Target, a GntR family transcriptional regulator from Micrococcales: MITLDAADPTPPFEQIRRQLTDEIRSGRLAHGYRLPSVRQLAGDLGIAAGTVARAYAELEQQGLLESSRAGTRVGDIAPIAPEALVAARLYAAALKGLGVGLDDAIRAVRVEWTAAT

Starting binder, a nanobody: QVQLQESGGGLVQAGGSLRLSCAASGNTSDIYRYGWYRQAPGKERELVASISFLSITKYADSVKGRFTISRDNAKNTVYLQMNSLKPEDTAVYYCAAAKMSYDGSGPDNYDAYDYWGQGTQVTVSS

Predicted complex (target, then binder):
């Protein structure tokens, strides 16, 4: 689901880019999926076309989207494995229950990842 | 080349619930938005709810909190769950669909829909 939060200090193009990244990396948008035009998505979201165009351009630069004569499609990017997403959900739920913030949750993963050799 | 068929209408008492279904067939992969419209006798057709790309949803003010639009992509079906029904909800309900635009061509009016169903009657008695 794509939502824009006007109270969020994150610029709208970054909110869109991040949420589309999540849809692609989770596998909800598969390789080859055709995206709507910049104009149609911008009209539906009620924002300037240039905002959506910037998000699409950044995703394309990252290889998450690909342009062709037939339009814009999800690129050849391997999604996160489903079992890894299940593990991440359980981890996130546990740390949220402990009052641990996102940055510390990520830091803890980095620390434990290097120690688990 | 999209066909829409509504079902689930009927007679219900005020405070009751109904779930409308819209089965889509044909080139459904090219659909950007599905919408539910309604038209009461002597009134203009009005948008009730729509669902677009990645579940962007919109609702008429008169139905917010009571109606929920959803889609099942595996079944190519769109639903309208209508709760806490009022006599004012009595109308013919239409399913509609708008094609996806890939190249930015077409009208700027995002209320424009390319395909329409035949409609299903919903009657809410007091």
């Amino acid at each position: 689901m794509i939502t824009l939060d006007a109270a969020d200090p994150t610029p709208p193009f970054e909110q869109i880019r991040r949420q589309l990244t999540d849809e692609i990396r989770s596998g909800r948008l598969a390789h080859g999926y055709r995206l709507p035009s910049v104009r149609q998505l911008a009209g539906d979201l009620g924002i300037a076309a240039g905002t959506v165009a910037r998000a699409y351009a950044e995703l394309e630069q990252q290889g998450l989207l690909e342009s062709s004569r037939a339009g814009t499609r999800v690129g050849d990017i391997a999604p996160i494995a489903p079992e890894a997403l299940v593990a991440a959900r359980l981890y996130a739920a546990a740390l949220k229950g402990l009052g641990v913030g996102l940055d510390d949750a990520i830091r803890a993963v980095r620390v434990e990842w290097t120690a688990a050799t | 080349q999209v066909q829409l068929q509504e079902s689930g209408g009927g007679l219900v008492q005020a405070g009751g619930s109904l779930r409308l279904s819209c089965a889509a067939s044909g080139n459904t992969s090219d659909i950007y938005r599905y919408g539910w419209y309604r038209q009461a006798p002597g009134k203009e057709r009005e948008l009730v709810a729509s669902i677009s790309f990645l579940s962007i949803t919109k609702y008429a003010d008169s139905v917010k909190g009571r109606f929920t639009i959803s889609r099942d992509n595996a079944k190519n079906t769109v639903y309208l769950q209508m709760n806490s029904l009022k006599p004012e909800d009595t109308a013919v309900y239409y399913c509609a669909a708008a094609k996806m635009s890939y190249d930015g061509s077409g009208p700027d009016n995002y209320d424009a829909y390319d395909y329409w169903g035949q409609g299903t009657q919903v009657t809410v008695s007091s």

The site combines a helical stretch of the target (R39, Q40, L41, G43, D44, L45) with loop residues M1, I2, L29 and Y33 through S37. Numbering runs sequentially along each chain, with no antibody scheme. Every structure and verdict here comes from computation, and no affinity is measured. Each candidate edits the running best, initially the starting nanobody.

Q: Take G to W at position 104 with D to Y at position 108. Is the prediction better, worse or a tie?

A: Far worse. In the starting CDR3, G104 hydrogen-bonds through its backbone to target R39, and D108 forms a salt bridge with the same arginine. The candidate has no reliable pose. Losing the charge or crowding the loop with rings could each be responsible.

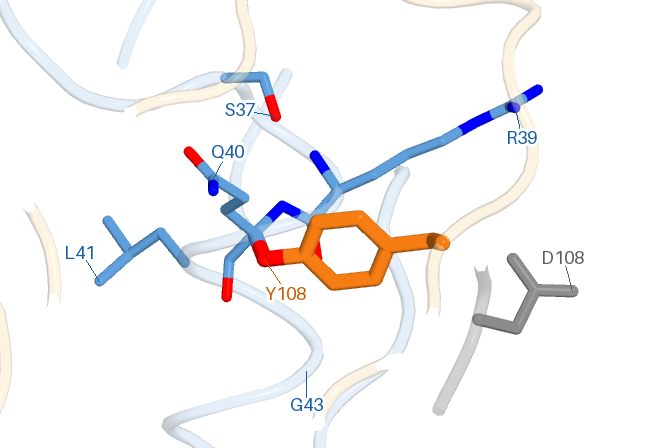
D to Y at position 108 beside target R39, Q40 and G43, with the old side chain gray, the new one orange and target residues blue. Each close-up shows one of several predicted models, with close polar atoms joined by dashes; the text counts only contacts that most of the models share.

Q: Does D to E at position 103 strengthen or weaken the predicted grip?

A: It weakens it. D103, in CDR3, only grazes target S37, yet lengthening it by one carbon leaves the binder without a dependable placement. So faint a contact does not explain the loss.

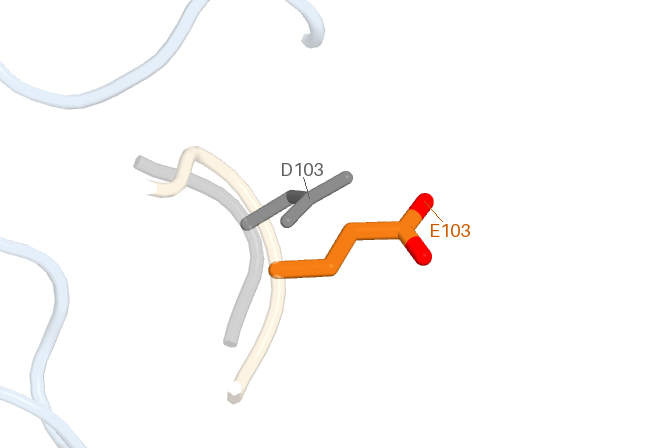
D to E at position 103, with no target residue near enough to draw.

Q: How do F to V at position 53 and Y to E at position 110 affect modelled binding?

A: They impair it severely. F53 in CDR2 lies against target I2, L20, Y33, P36 and L41, while Y110 in CDR3 rests on Q40 and G43. No convincing pose remains. Both edits remove a broad ring, and the glutamate may also be unwelcome near target D44.

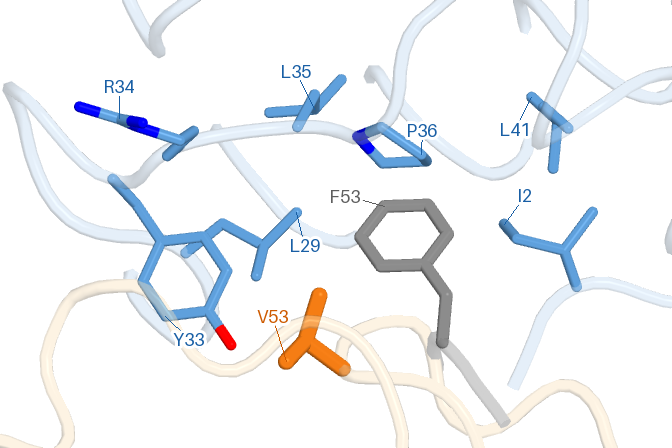
F to V at position 53, among target I2, L29, Y33, P36 and L41.

Q: What do Y to D at position 102 and D to E at position 103 do to predicted binding?

A: They strengthen it, and this candidate becomes the running best. Y102 gives up its packing on target R34. D102 brushes target S37 and R39, and E103 brushes R39 and Q40. Elsewhere, binder F53 trades target L41 for L29 and L35, and binder I56 reaches target I2.

Extra negative charge near R39 may help, although neither acid forms a salt bridge. Since the edit at 103 does harm alone, the gain seems to need D102, by itself or in partnership.

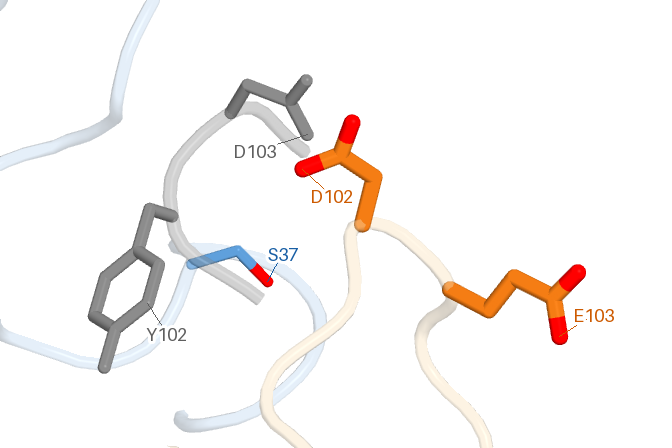
Y to D at position 102 and D to E at position 103, superimposed near target S37.

Q: Are M to Y at position 100 and S to G at position 105 predicted to improve on the running best?

A: Yes, and both are carried forward. M100 in CDR3 lies along target R34, L35 and P36. Tyrosine keeps that packing and adds a hydrogen bond to the backbone of R34, plausibly a good match for a loop offering both nonpolar surface and exposed peptide groups. Position 105 goes from no steady contact to skimming target G43. This pair alone cannot separate the two contributions.

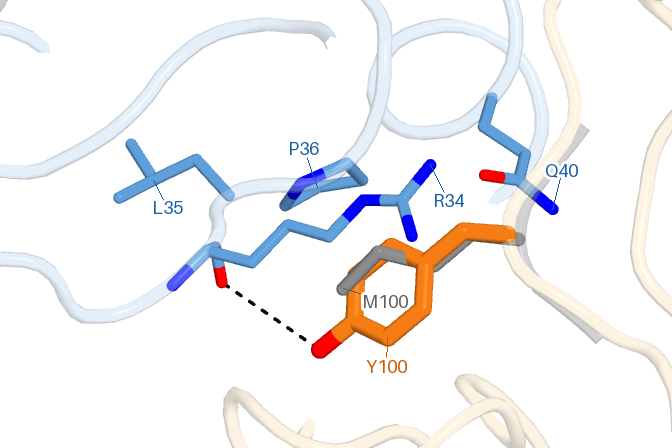
M to Y at position 100, beside target R34, L35, P36 and Q40.

Q: Better, worse or tied: what is the prediction for R to V at position 33 with S to P at position 101?

A: Much worse. Binder R33 in CDR1 makes a salt bridge with target D44, and the backbone of S101 hydrogen-bonds to target S37 and Q40. Valine has no charge, while proline lacks an amide hydrogen and constrains the loop. Either could explain why the model finds no trustworthy pose.

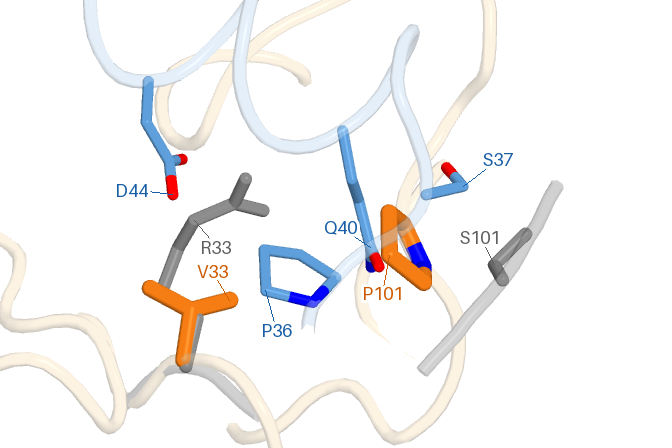
S to P at position 101 and R to V at position 33, overlaid near target P36, S37, Q40 and D44.

Q: Would S to T at position 101 tighten or loosen the computed grip?

A: Neither, it is essentially unchanged, and serine stays. Threonine makes the same backbone hydrogen bonds to target S37 and Q40. The main chain apparently does the work here, with room for an extra methyl group.

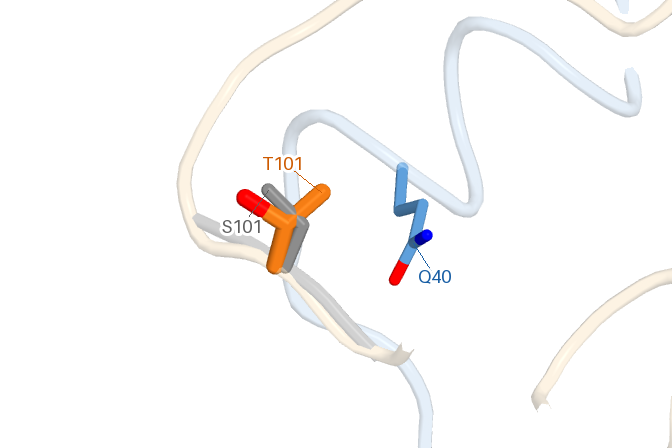
S to T at position 101, next to target Q40.

Q: How does G to S at position 105 affect predicted binding?

A: It leaves it about the same, so glycine stays. Either residue merely skims target G43. Because this reverses half of the earlier pair at 100 and 105, it points to Y100 as the source of that gain.

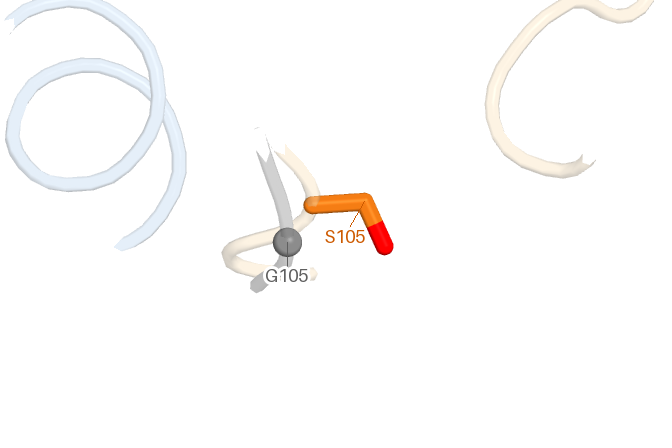
G to S at position 105, with no target residue close enough to show.

Q: What do R to Y at position 33 and D to Y at position 102 do to modelled binding?

A: They weaken it greatly, leaving no credible pose. Tyrosine cannot replace binder R33's salt bridge to target D44, and the other edit removes an acid lightly touching target S37 and R39. Both candidates lacking R33 fare badly, which suggests its charge matters, though each carries a second edit.

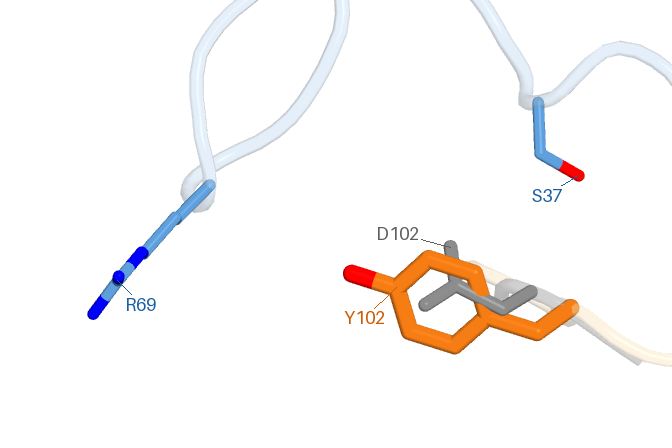
D to Y at position 102, overlaid near target S37 and R69.

Q: Should we expect K to Y at position 99 with Y to H at position 100 to improve on the running best?

A: No, the prediction is a large step backward. Position 99 in CDR3 keeps its backbone hydrogen bond to target Q40. H100 still touches target R34 and bonds to its backbone, but loses L35 and P36. The smaller ring may cover too little of the loop, though replacing the lysine could also cost something.

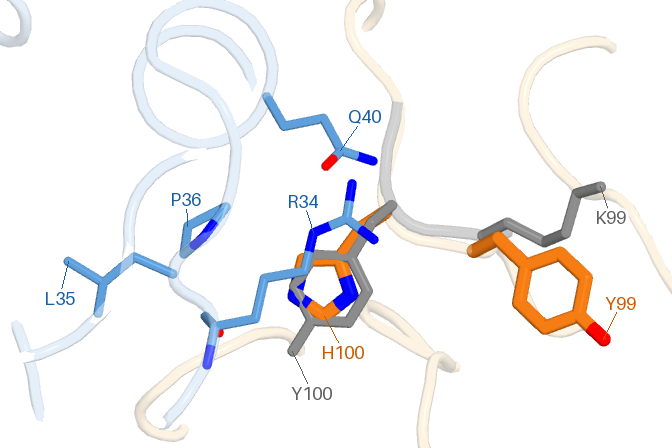
Y to H at position 100 and K to Y at position 99, with target R34, L35, P36 and Q40.

Q: How does the prediction rate Y to D at position 32 with L to F at position 54: better, worse or level?

A: Far worse, with the binder's placement now uncertain. Y32 in CDR1 packs against target P36, Q40 and D44 and hydrogen-bonds to D44, so an aspartate would swap a ring for a likely repulsive charge. L54 in CDR2 nestles against target I2, L29 and P36, where phenylalanine may be too bulky.

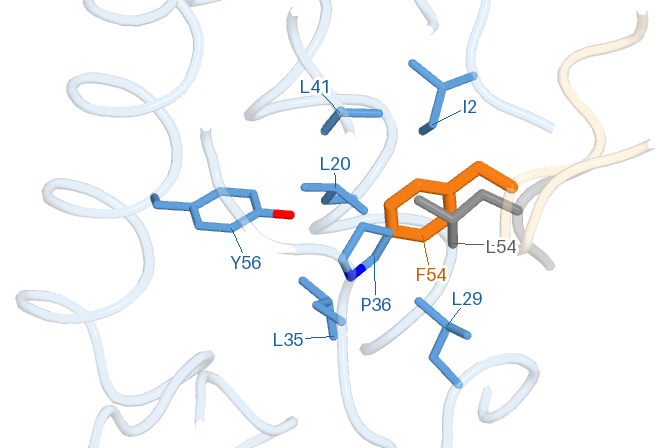
L to F at position 54, among target I2, L20, L29, L35, P36 and L41.

Q: Is the predicted grip stronger or weaker with S to N at position 52 and Y to M at position 100?

A: Weaker. In CDR2, N52 turns serine's faint contact with target D44 into a hydrogen bond. M100 still covers target R34, L35 and P36 but loses the bond to R34's backbone. The result fits a preference for tyrosine at 100, although the asparagine's own effect is unknown.

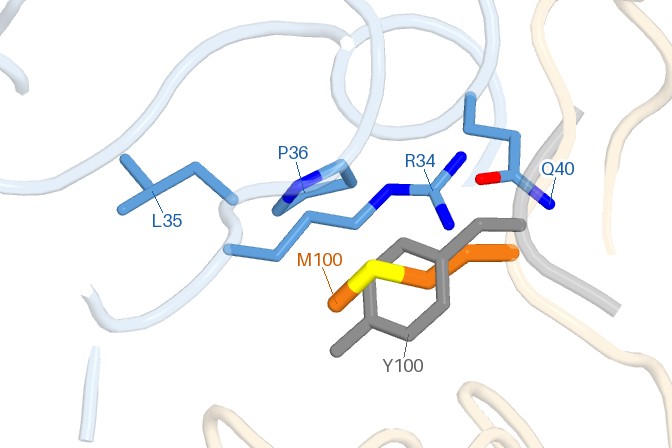
Y to M at position 100, alongside target R34, L35, P36 and Q40.

Q: What effect do I to L at position 56 and E to W at position 103 have on computed binding?

A: Essentially none, and neither is kept. I56 in CDR2 contacts target I2, D44 and L45, whereas leucine retains only L45. W103 grazes target R39 and Q40 just as glutamate does, suggesting that an acid is not essential there. Binder Y100 loses its hydrogen bond while binder S52 and F53 gain contacts, so the changes may cancel.

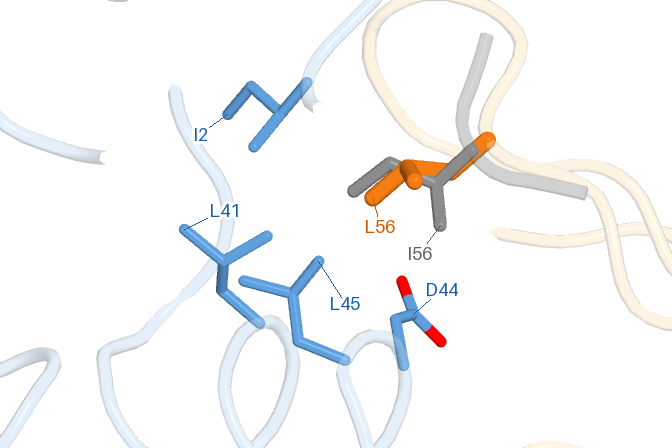
I to L at position 56, near target I2, L41, D44 and L45.

Q: What does I to M at position 56 do to predicted binding?

A: Nothing notable, so isoleucine stays. Methionine keeps target I2, D44 and L45 and also reaches L41, but binder L54, S55 and Y100 each give up an interaction while others form. This largely nonpolar patch seems to accept several aliphatic shapes.

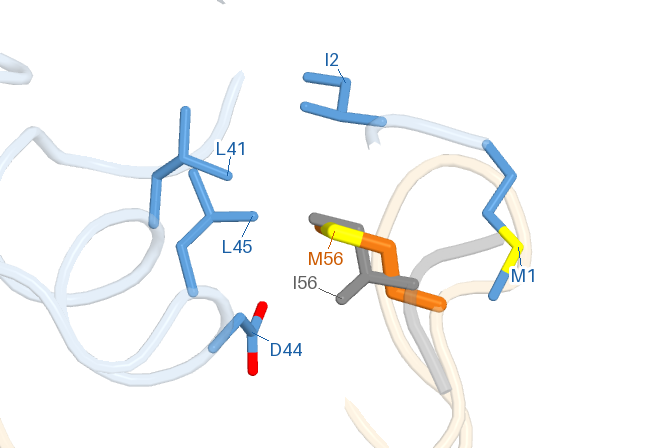
I to M at position 56, with target M1, I2, L41, D44 and L45.

Q: Is F to Q at position 53 predicted to be an improvement on the running best?

A: Yes, and it is adopted. In the running best, F53 packs only on target Y33, much less than at the start. Q53 instead hydrogen-bonds to that tyrosine through its own backbone. Glutamine may let CDR2 settle more comfortably, but a main-chain bond does not reveal why this side chain is preferred.

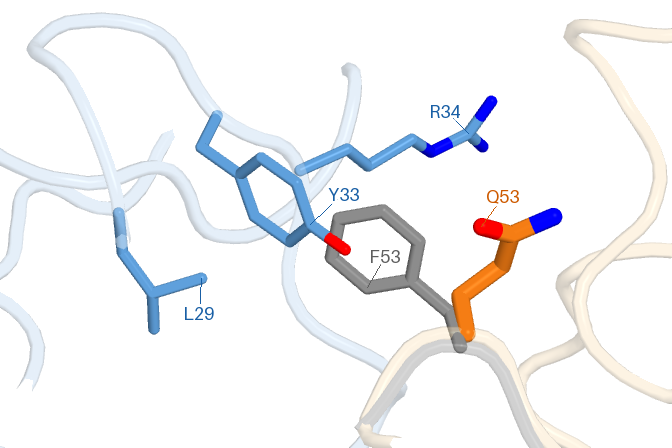
F to Q at position 53, beside target L29, Y33 and R34.

That candidate is the best overall, predicted to be far better than the start and modelled with a confident interface. It carries Q53, Y100, D102, E103 and G105.

Final sequence: QVQLQESGGGLVQAGGSLRLSCAASGNTSDIYRYGWYRQAPGKERELVASISQLSITKYADSVKGRFTISRDNAKNTVYLQMNSLKPEDTAVYYCAAAKYSDEGGGPDNYDAYDYWGQGTQVTVSS

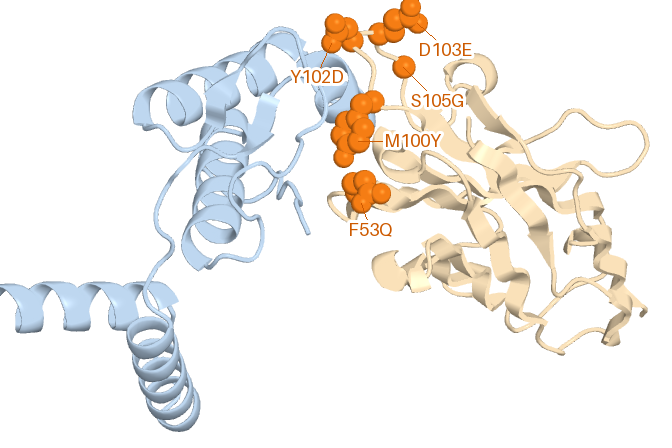
The final complex, with the target pale blue, the binder pale orange and side chains that differ from the start as orange spheres.

So what does this target want from a binder? Around target D44, the predictions favor a hydrogen-bonding aromatic and a positive charge, supplied by binder Y32 and R33, with binder P107 packing alongside. Along target R34 to P36, they favor tyrosine at binder position 100, which combines packing with a hydrogen bond. Target S37 and Q40 engage the binder's backbone at 99 and 101, where position 101 accepts serine or threonine.

In CDR2, the predictions favor glutamine at 53 beside target Y33, retain leucine at 54 against target L35 and P36, and allow several aliphatic residues at 56 against target L45. They also favor aspartate at 102, at least when paired with glutamate at 103, while glycine and serine do equally well at 105.

The predictions discourage removing R33, putting an acid at 32, proline at 101 or histidine at 100, enlarging L54, and placing aromatics at 104 and 108. Each of those warnings comes from paired edits, so the blame on any single residue remains an inference.